Target, SpoIIAA-like from Flavobacteriaceae: MQFENSSLSKKYTYSLKKFGFGKLFFLEKIIVAEMNYGIHFDWDKTEIITNSILQHYGKNCKVGYISNRINSYSFEPDIWSKFFEKYNFVVASASVYYSKMTLMNATIEKQFSKRKIKITSSLEDAFDWILSLKELS

Starting minibinder: MLEELEEIVENRLFNSPEEALEVQKALLEIVKNNPDPDSEEYKLVTKLLEKLTKIALEFEREEKEKKQ

Co-folded model of the target and the binder:
């Protein structure tokens, strides 16, 4: 389910940031990311969104990140590994899948992460899990 | 075994999303057992997994073209 069509978008205040390759929803302590169909998500795109995140929250932020995989796209498998060598502001992440293909992609994403990634089929479950974590309090 | 998986991915020697998932699982097991990112094996598996994400898009496009 797209975040904008969910009950969560009515419950929580957010800012929308659009890019040529996708969009991010900036909540108080959670980021929901929705990439466009068919893009190739790489390190250059990671740096673009990271700059926007730090500009929005400040360089000392701690946030949860939700990859809402409503669209299929290709990606560099080792992005999270590279990310955690350089940045530490994402304290928890979840990946939401909607098909066998997006589950496969979430599984690749999880394998290359140094931190726990929750894989789930429900955007609400992803929110509930991230909001339960003490690292965000 | 990695040479066989490389040939399968590079030449797209599978014709279904289910076969692609089996190759993905085999590649993920290799990187799980050899987590050194500087190794040739890890680098090759990473490259093949990236290509698999592109192949998945090709399967979806082909499915849509059949329905035109």
């Amino acid at each position: 389910m797209q975040f904008e069509n969910s009950s969560l978008s009515k419950k929580y205040t957010y800012s929308l940031k659009k890019f040529g390759f996708g969009k991010l929803f900036f909540l108080e302590k959670i980021i929901v990311a929705e990439m466009n169909y068919g893009i190739h998500f790489d390190w250059d795109k990671t740096e673009i969104i990271t700059n926007s995140i730090l500009q929005h929250y400040g360089k000392n932020c701690k946030v949860g990140y939700i990859s809402n995989r409503i669209n299929s796209y290709s990606f560099e498998p080792d992005i999270w590994s590279k990310f955690f060598e350089k940045y530490n502001f994402v304290v928890a992440s979840a990946s939401v899948y909607y098909s066998k293909m997006t589950l496969m992609n979430a599984t690749i994403e999880k394998q290359f992460s140094k931190r726990k990634i929750k894989i789930t089929s429900s955007l609400e479950d992803a929110f509930d899990w991230i909001l339960s974590l003490k690292e965000l309090s | 075994m990695l040479e066989e998986l490389e040939e399968i991915v590079e030449n797209r020697l599978f014709n279904s999303p289910e076969e692609a998932l089996e190759v993905q699982k085999a590649l993920l097991e290799i990187v799980k057992n050899n987590p050194d990112p500087d190794s040739e094996e890890y680098k090759l598996v990473t490259k093949l997994l990236e290509k698999l994400t592109k192949i998945a898009l090709e399967f979806e496009r082909e499915e849509k073209e059949k329905k035109q």

All structures and outcomes described here are computed predictions, and none has been checked by experiment.

## Design 1: E60K/K64I

With E60K/K64I, the binder is predicted to bind much more weakly than the starting design. In the original helix 3, E60 hydrogen bonds to target S72 and K64 grazes target Y37. Lysine cannot accept a hydrogen bond as glutamate does, but the variant has no reliable pose, so the cause is uncertain. The starting design remains the parent.

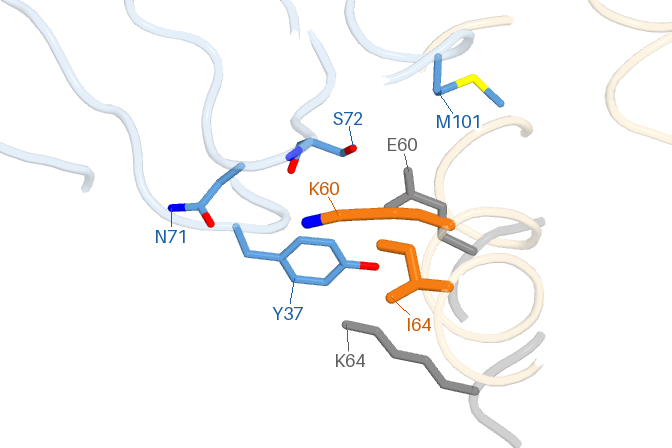
E60K/K64I laid onto the starting pose near target Y37, N71, S72 and M101, with old side chains gray, new ones orange and target residues blue. Here and below, any dashes link polar atoms that lie close in one sampled model; only those that persist from model to model count as bonds in the text.

## Design 2: A56M/E60D

A56M/E60D is computed to be favorable and becomes the parent. On helix 3, methionine keeps the alanine's contact with target M101 and also reaches M104. The shorter acid at position 60 switches its hydrogen bond from target S72 to Y37 and rests against M101. Either added nonpolar contact or the new hydrogen bond could account for the gain.

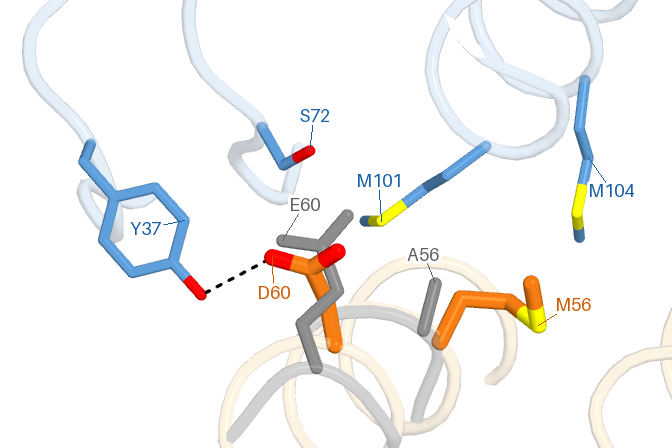
A56M/E60D with target Y37, S72, M101 and M104.

## Design 3: E50P

E50P scores far below the parent. The helix 3 glutamate hydrogen bonds to target H40 and lies against E76 and P77. Proline still touches H40 and P77 but cannot make that bond, and binder Q24 also loses its hydrogen bond to the backbone of target M104. Lacking a backbone NH, proline probably disturbs the helix as well.

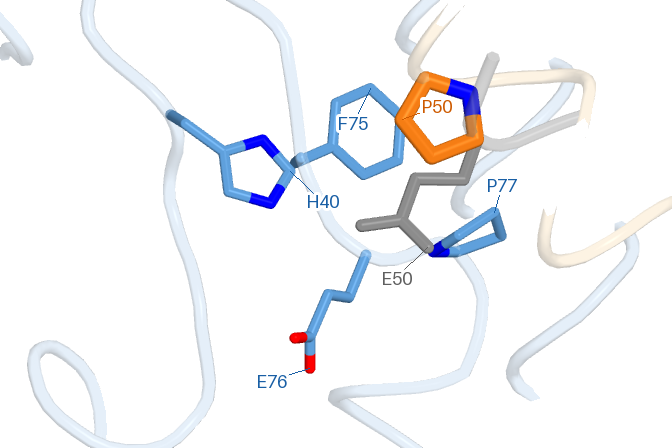
E50P with target H40, F75, E76 and P77.

## Design 4: E18P/M56F/D60E

The E18P/M56F/D60E design is predicted to bind more weakly than the parent. Proline gives up a faint contact between helix 2 and target K100, while phenylalanine meets the same target methionines as M56. E60 returns to target S72, leaving Y37 and M101, and binder K64 comes off Y37. This fits a preference for aspartate at position 60 without isolating it.

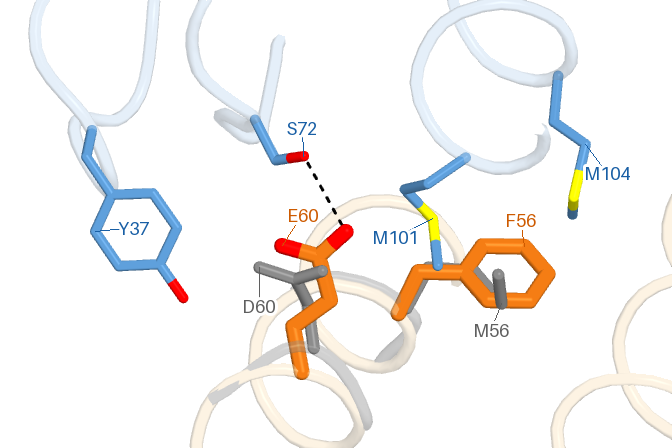
M56F and D60E with target Y37, S72, M101 and M104.

## Design 5: E18D

E18D scores about level with the parent and is not kept. Glutamate only brushes target K100, whereas aspartate forms a salt bridge with it. Charge pairs at the edge of an interface compete with water, which may be why the new interaction brings no clear gain.

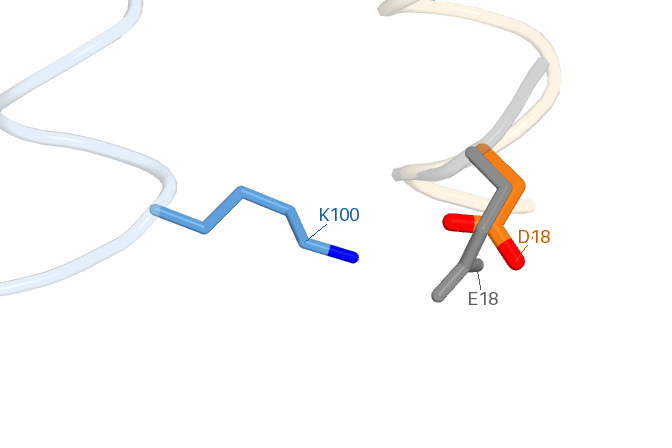
E18D with target K100.

## Design 6: L28H/E50D/K54V

Together, L28H/E50D/K54V are computed to be strongly unfavorable. On helix 2, histidine keeps the leucine's contacts with target I108 and Q111 and adds T107, but brings a polar ring against a nonpolar side chain. On helix 3, the shorter D50 and V54 both lose target H40: D50 retains only P77, and V54 hardly reaches S74. Either region could be responsible.

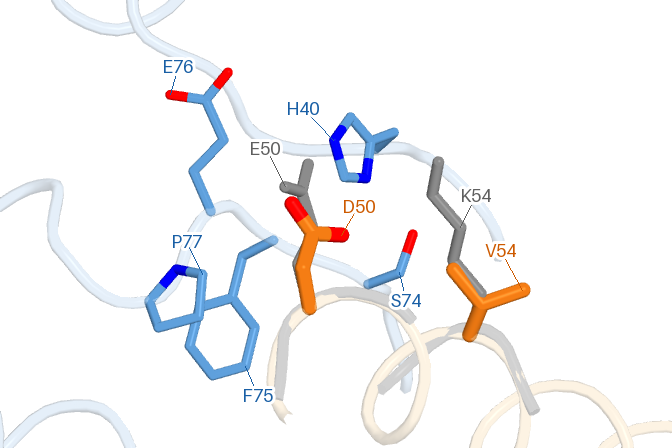
E50D and K54V with target H40, S74, F75, E76 and P77.

## Design 7: E18S/L28A

E18S/L28A scores below the parent. Serine drops the already marginal contact with target K100. Alanine is too short to replace the leucine against target I108 and only skims Q111, and binder Q24 loses its hydrogen bond to the target backbone. Thinner packing along helix 2 is a plausible cause.

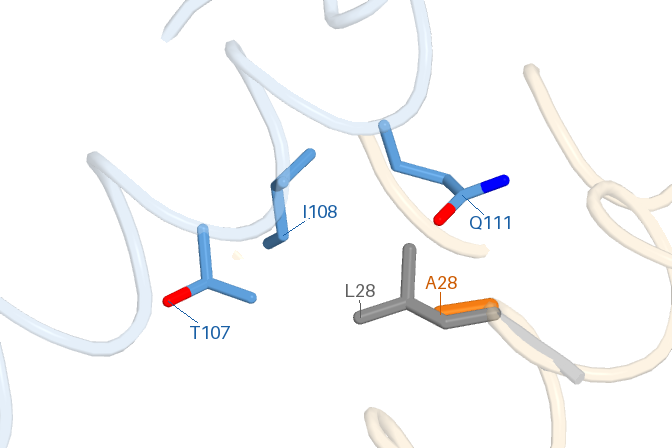
L28A with target T107, I108 and Q111.

## Design 8: P37A/Y42D/L57S

Predicted binding is much weaker with P37A/Y42D/L57S. Binder position 37 lies in a loop and makes no lasting target contact as either residue. On helix 3, Y42D removes an aromatic ring from target F112. L57 spans target Y37, G38, S72, Y73 and M101, while serine keeps only S72 and Y73. Its new hydrogen bond to the S72 backbone apparently cannot offset the combined losses.

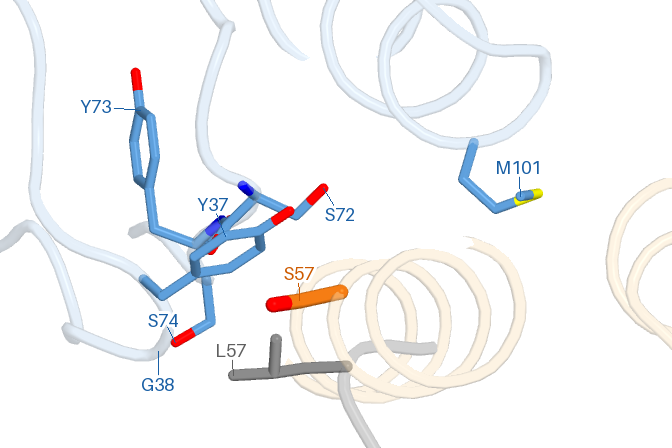
L57S with target Y37, G38, S72, Y73, S74 and M101.

## Design 9: K64R

K64R is computed to be roughly neutral, and the parent stays as it is. Near the end of helix 3, lysine and arginine both lie against target Y37. Each offers the ring a long, positively charged side chain, which may make them interchangeable here.

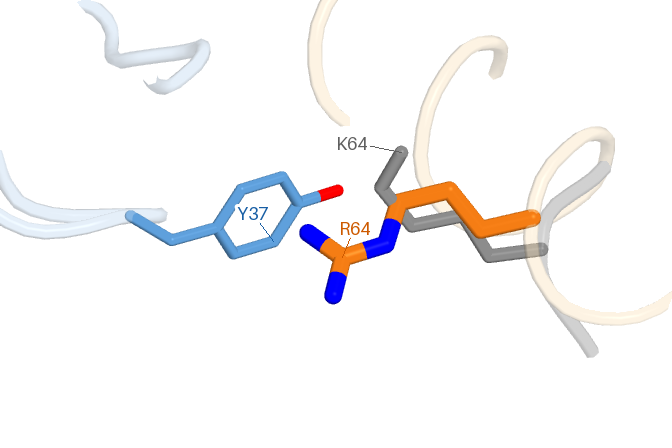
K64R with target Y37.

## Design 10: E50Y/T53D/K54M

The helix 3 combination E50Y/T53D/K54M is computed to be unfavorable. Tyrosine lies along target S74 through P77 but gives up the hydrogen bond to H40. D53 preserves the threonine's hydrogen bond to the backbone of target F75, yet no longer packs against that residue. M54 keeps target H40 and loses S74. Placing a charge where threonine had a methyl group may contribute to the loss.

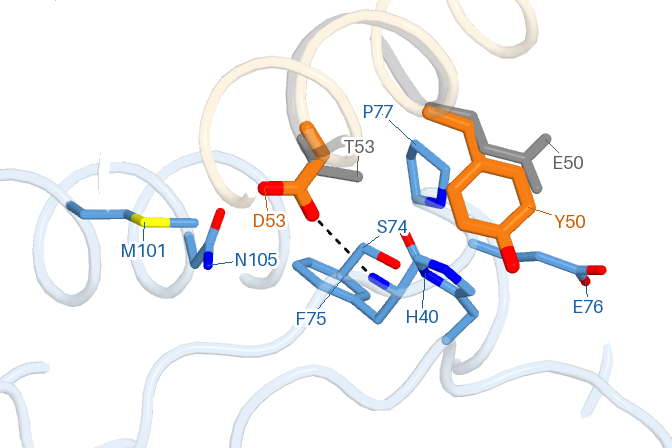
E50Y and T53D with target H40, S74, F75, E76, P77, M101 and N105.

## Design 11: E18D/Q24I/M56A

E18D/Q24I/M56A is predicted to bind more tightly and becomes the new parent. D18 forms its salt bridge with target K100. On helix 2, isoleucine gives up the glutamine's hydrogen bond to the target backbone but stays against M104 and I108, whose nonpolar side chains should suit it. A56 still touches target M101 and M104, so methionine is not needed to reach them.

Binder P17 now meets target K100 and M101, and binder A20 meets M104, although binder L28, V31 and K54 lose some contact. The start of helix 2 appears to sit closer. E18D alone is neutral, so the gain probably involves one or both of the other mutations.

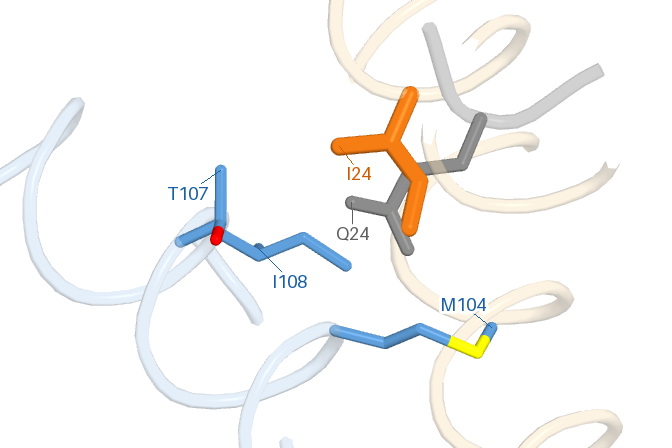
Q24I with target M104, T107 and I108.

## Design 12: P17A/I24T/V45I

P17A/I24T/V45I scores below the new parent. Alanine keeps target M101 but loses K100, and binder position 45 makes no stable target contact before or after. Threonine touches target M104 and I108 as isoleucine does, with less nonpolar surface. Binder A20 and A56 both come off M104, suggesting a looser fit around that methionine.

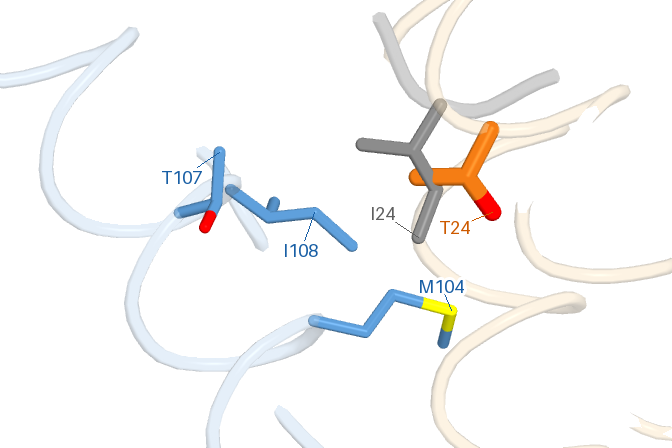
I24T with target M104, T107 and I108.

## Design 13: L21I

The single mutation L21I is predicted to bind far more weakly. On helix 2, leucine contacts target L103 and M104, whereas isoleucine contacts M101 and M104. Binder P17 and D18 lose packing against target K100, and binder A20 leaves M104. The two side chains are the same size, so shape probably matters: branching next to the backbone may change how the helix sits.

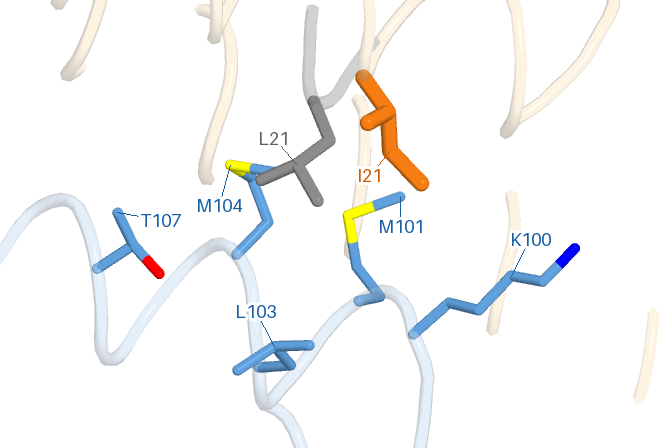
L21I with target K100, M101, L103, M104 and T107.

## Design 14: I24F/T53L/R61K

I24F/T53L/R61K is computed to be highly unfavorable. F24 stays on target M104 and I108, and K61 stays on target Y37, adding a backbone hydrogen bond. Leucine at position 53 reaches target I108 but lacks the hydroxyl that bonds to the F75 backbone. Binder P17 comes off target K100 and M101, so the bulkier side chains may be pushing the partners apart.

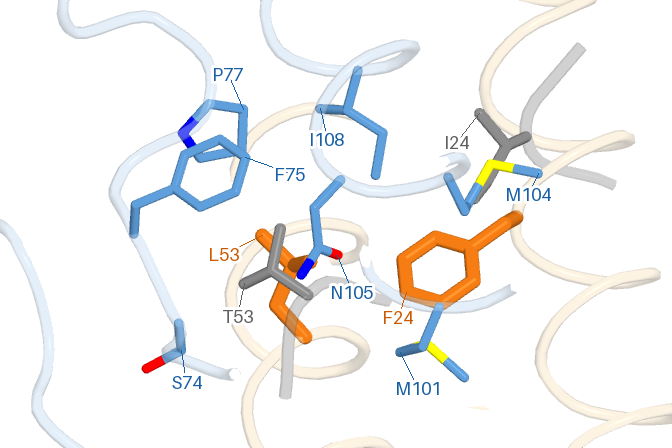
I24F and T53L with target S74, F75, P77, M101, M104, N105 and I108.

## Design 15: D18R/R61E

The two charge reversals D18R/R61E score well below the parent. Arginine breaks the salt bridge with target K100 and finds no other steady partner, plausibly because like charges repel. On helix 3, E61 still lies against target Y37 and gains a backbone hydrogen bond to it. The contacts point more toward position 18, but neither mutation is tried alone.

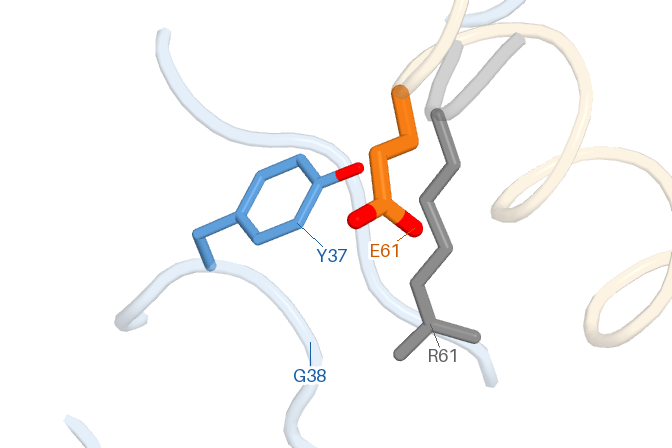
R61E with target Y37 and G38.

## Design 16: L21M/E50D/F59L

With L21M/E50D/F59L, predicted binding is again much weaker. Like isoleucine, M21 trades target L103 for M101, and binder P17 and D18 lose packing against target K100. D50 falls short of target H40. On helix 3, F59 covers target M101 and M104, while the smaller leucine holds neither. Each of these changes could contribute.

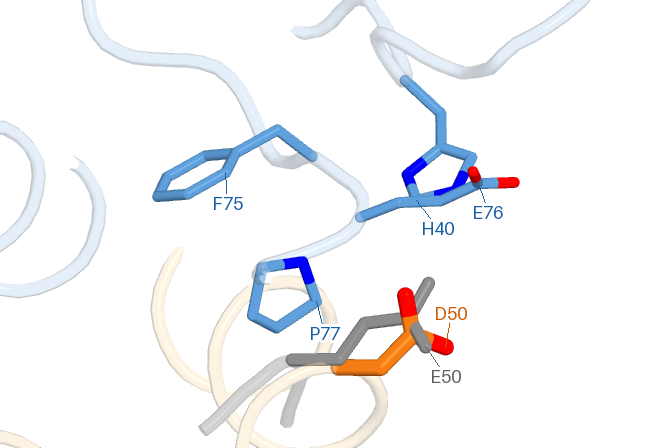
E50D with target H40, F75, E76 and P77.

## Design 17: V31Q

V31Q scores above the parent and is carried forward. Near the end of helix 2, valine rests against target Q111, while glutamine makes only glancing contact with Q111 and F112. The contacts do not explain the gain. Glutamine favors helices more than valine does and tolerates exposure to water, either of which might help.

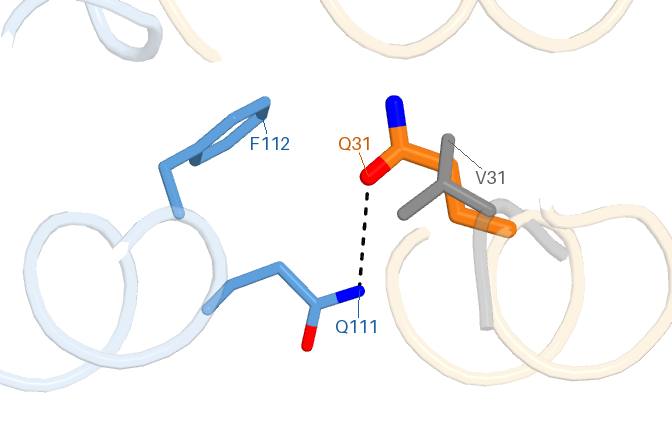
V31Q with target Q111 and F112.

## Design 18: F14L/L49F/E50S

F14L/L49F/E50S leaves predicted binding essentially unchanged and is not adopted. Binder position 14 is in a loop with no persistent target contact. On helix 3, F49 meets target P77, I108 and F112, just as leucine does. Serine keeps only P77, losing the hydrogen bond to target H40 but also removing an acid from beside target E76. That relief or the larger ring may compensate, so the H40 bond appears dispensable in this combination.

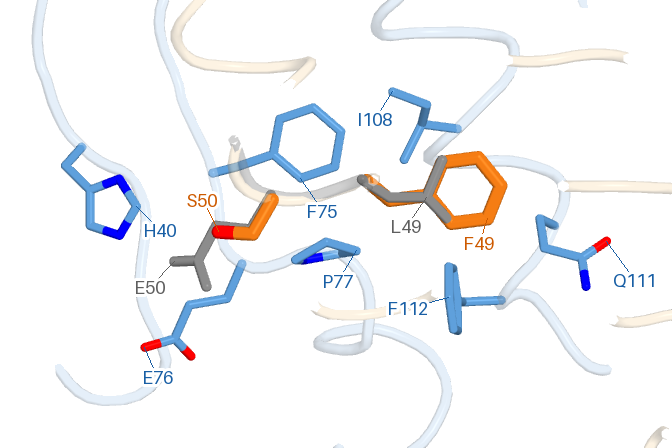
L49F and E50S with target H40, F75, E76, P77, I108, Q111 and F112.

## Design 19: I24T/E50T

I24T/E50T is predicted to bind more weakly than the parent. T50 stays on target P77 and exchanges the hydrogen bond to H40 for one to E76. T24 still touches target M104 and I108, but binder A20 leaves M104, and binder P17 and D18 lose packing against target K100. Both designs containing I24T lose ground, which suggests a preference for isoleucine, though both carry other mutations.

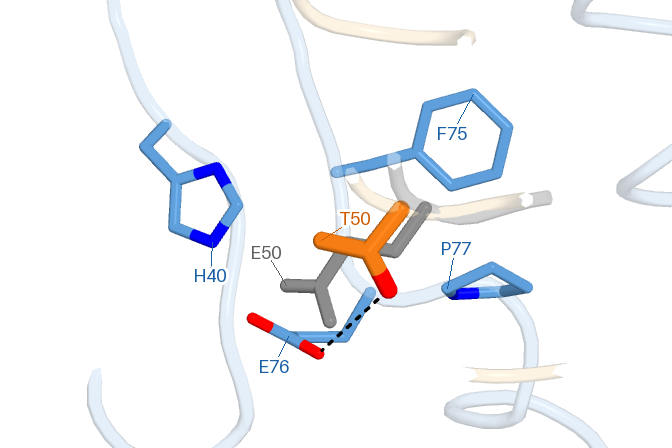
E50T with target H40, F75, E76 and P77.

## What the predictions favor

Design 17 is the best overall. It differs from the start by E18D/Q24I/V31Q/E60D, has a confidently modelled interface and is predicted to bind much more tightly.

Final sequence: MLEELEEIVENRLFNSPDEALEVIKALLEIQKNNPDPDSEEYKLVTKLLEKLTKIALEFDREEKEKKQ

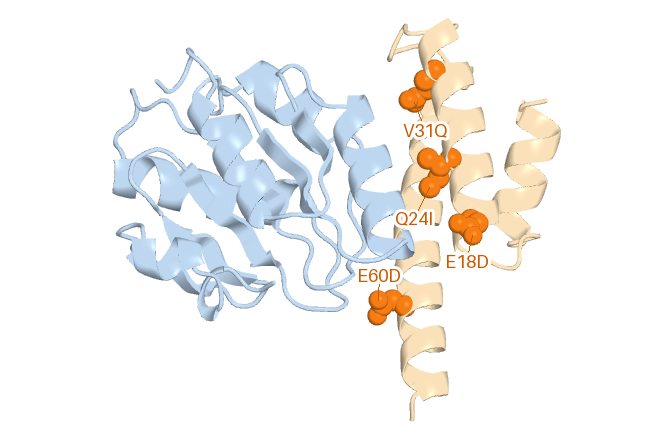
The final complex, with the target pale blue, the binder pale orange and side chains that differ from the start shown as orange spheres.

Against target M101, M104, I108 and F112, the predictions favor well-fitted nonpolar side chains. Binder L21 and I24 cover M104, F59 covers M101, and Y42 and L49 cover F112. Shape is especially important at position 21, where even isoleucine is costly. Alanine is enough at position 56, and position 31 does better with glutamine than valine.

The target's loops call for a mix of packing and polar groups. Binder L57 lies against target Y37, G38 and S72, T53 hydrogen bonds to the F75 backbone, and D60 hydrogen bonds to Y37, beside which position 64 accepts lysine or arginine. Binder E50 pairs with target H40, and only serine, alongside F14L/L49F, matches it. Binder D18 complements target K100, although that salt bridge gives no clear gain alone.

The clearest mutations to avoid are L21I and E50P. Evidence from combined mutations also argues against positive charge at binder positions 18 and 60, a shorter acid at 50, added bulk at 24 and 53, and small or polar replacements at 24, 28, 42 and 57.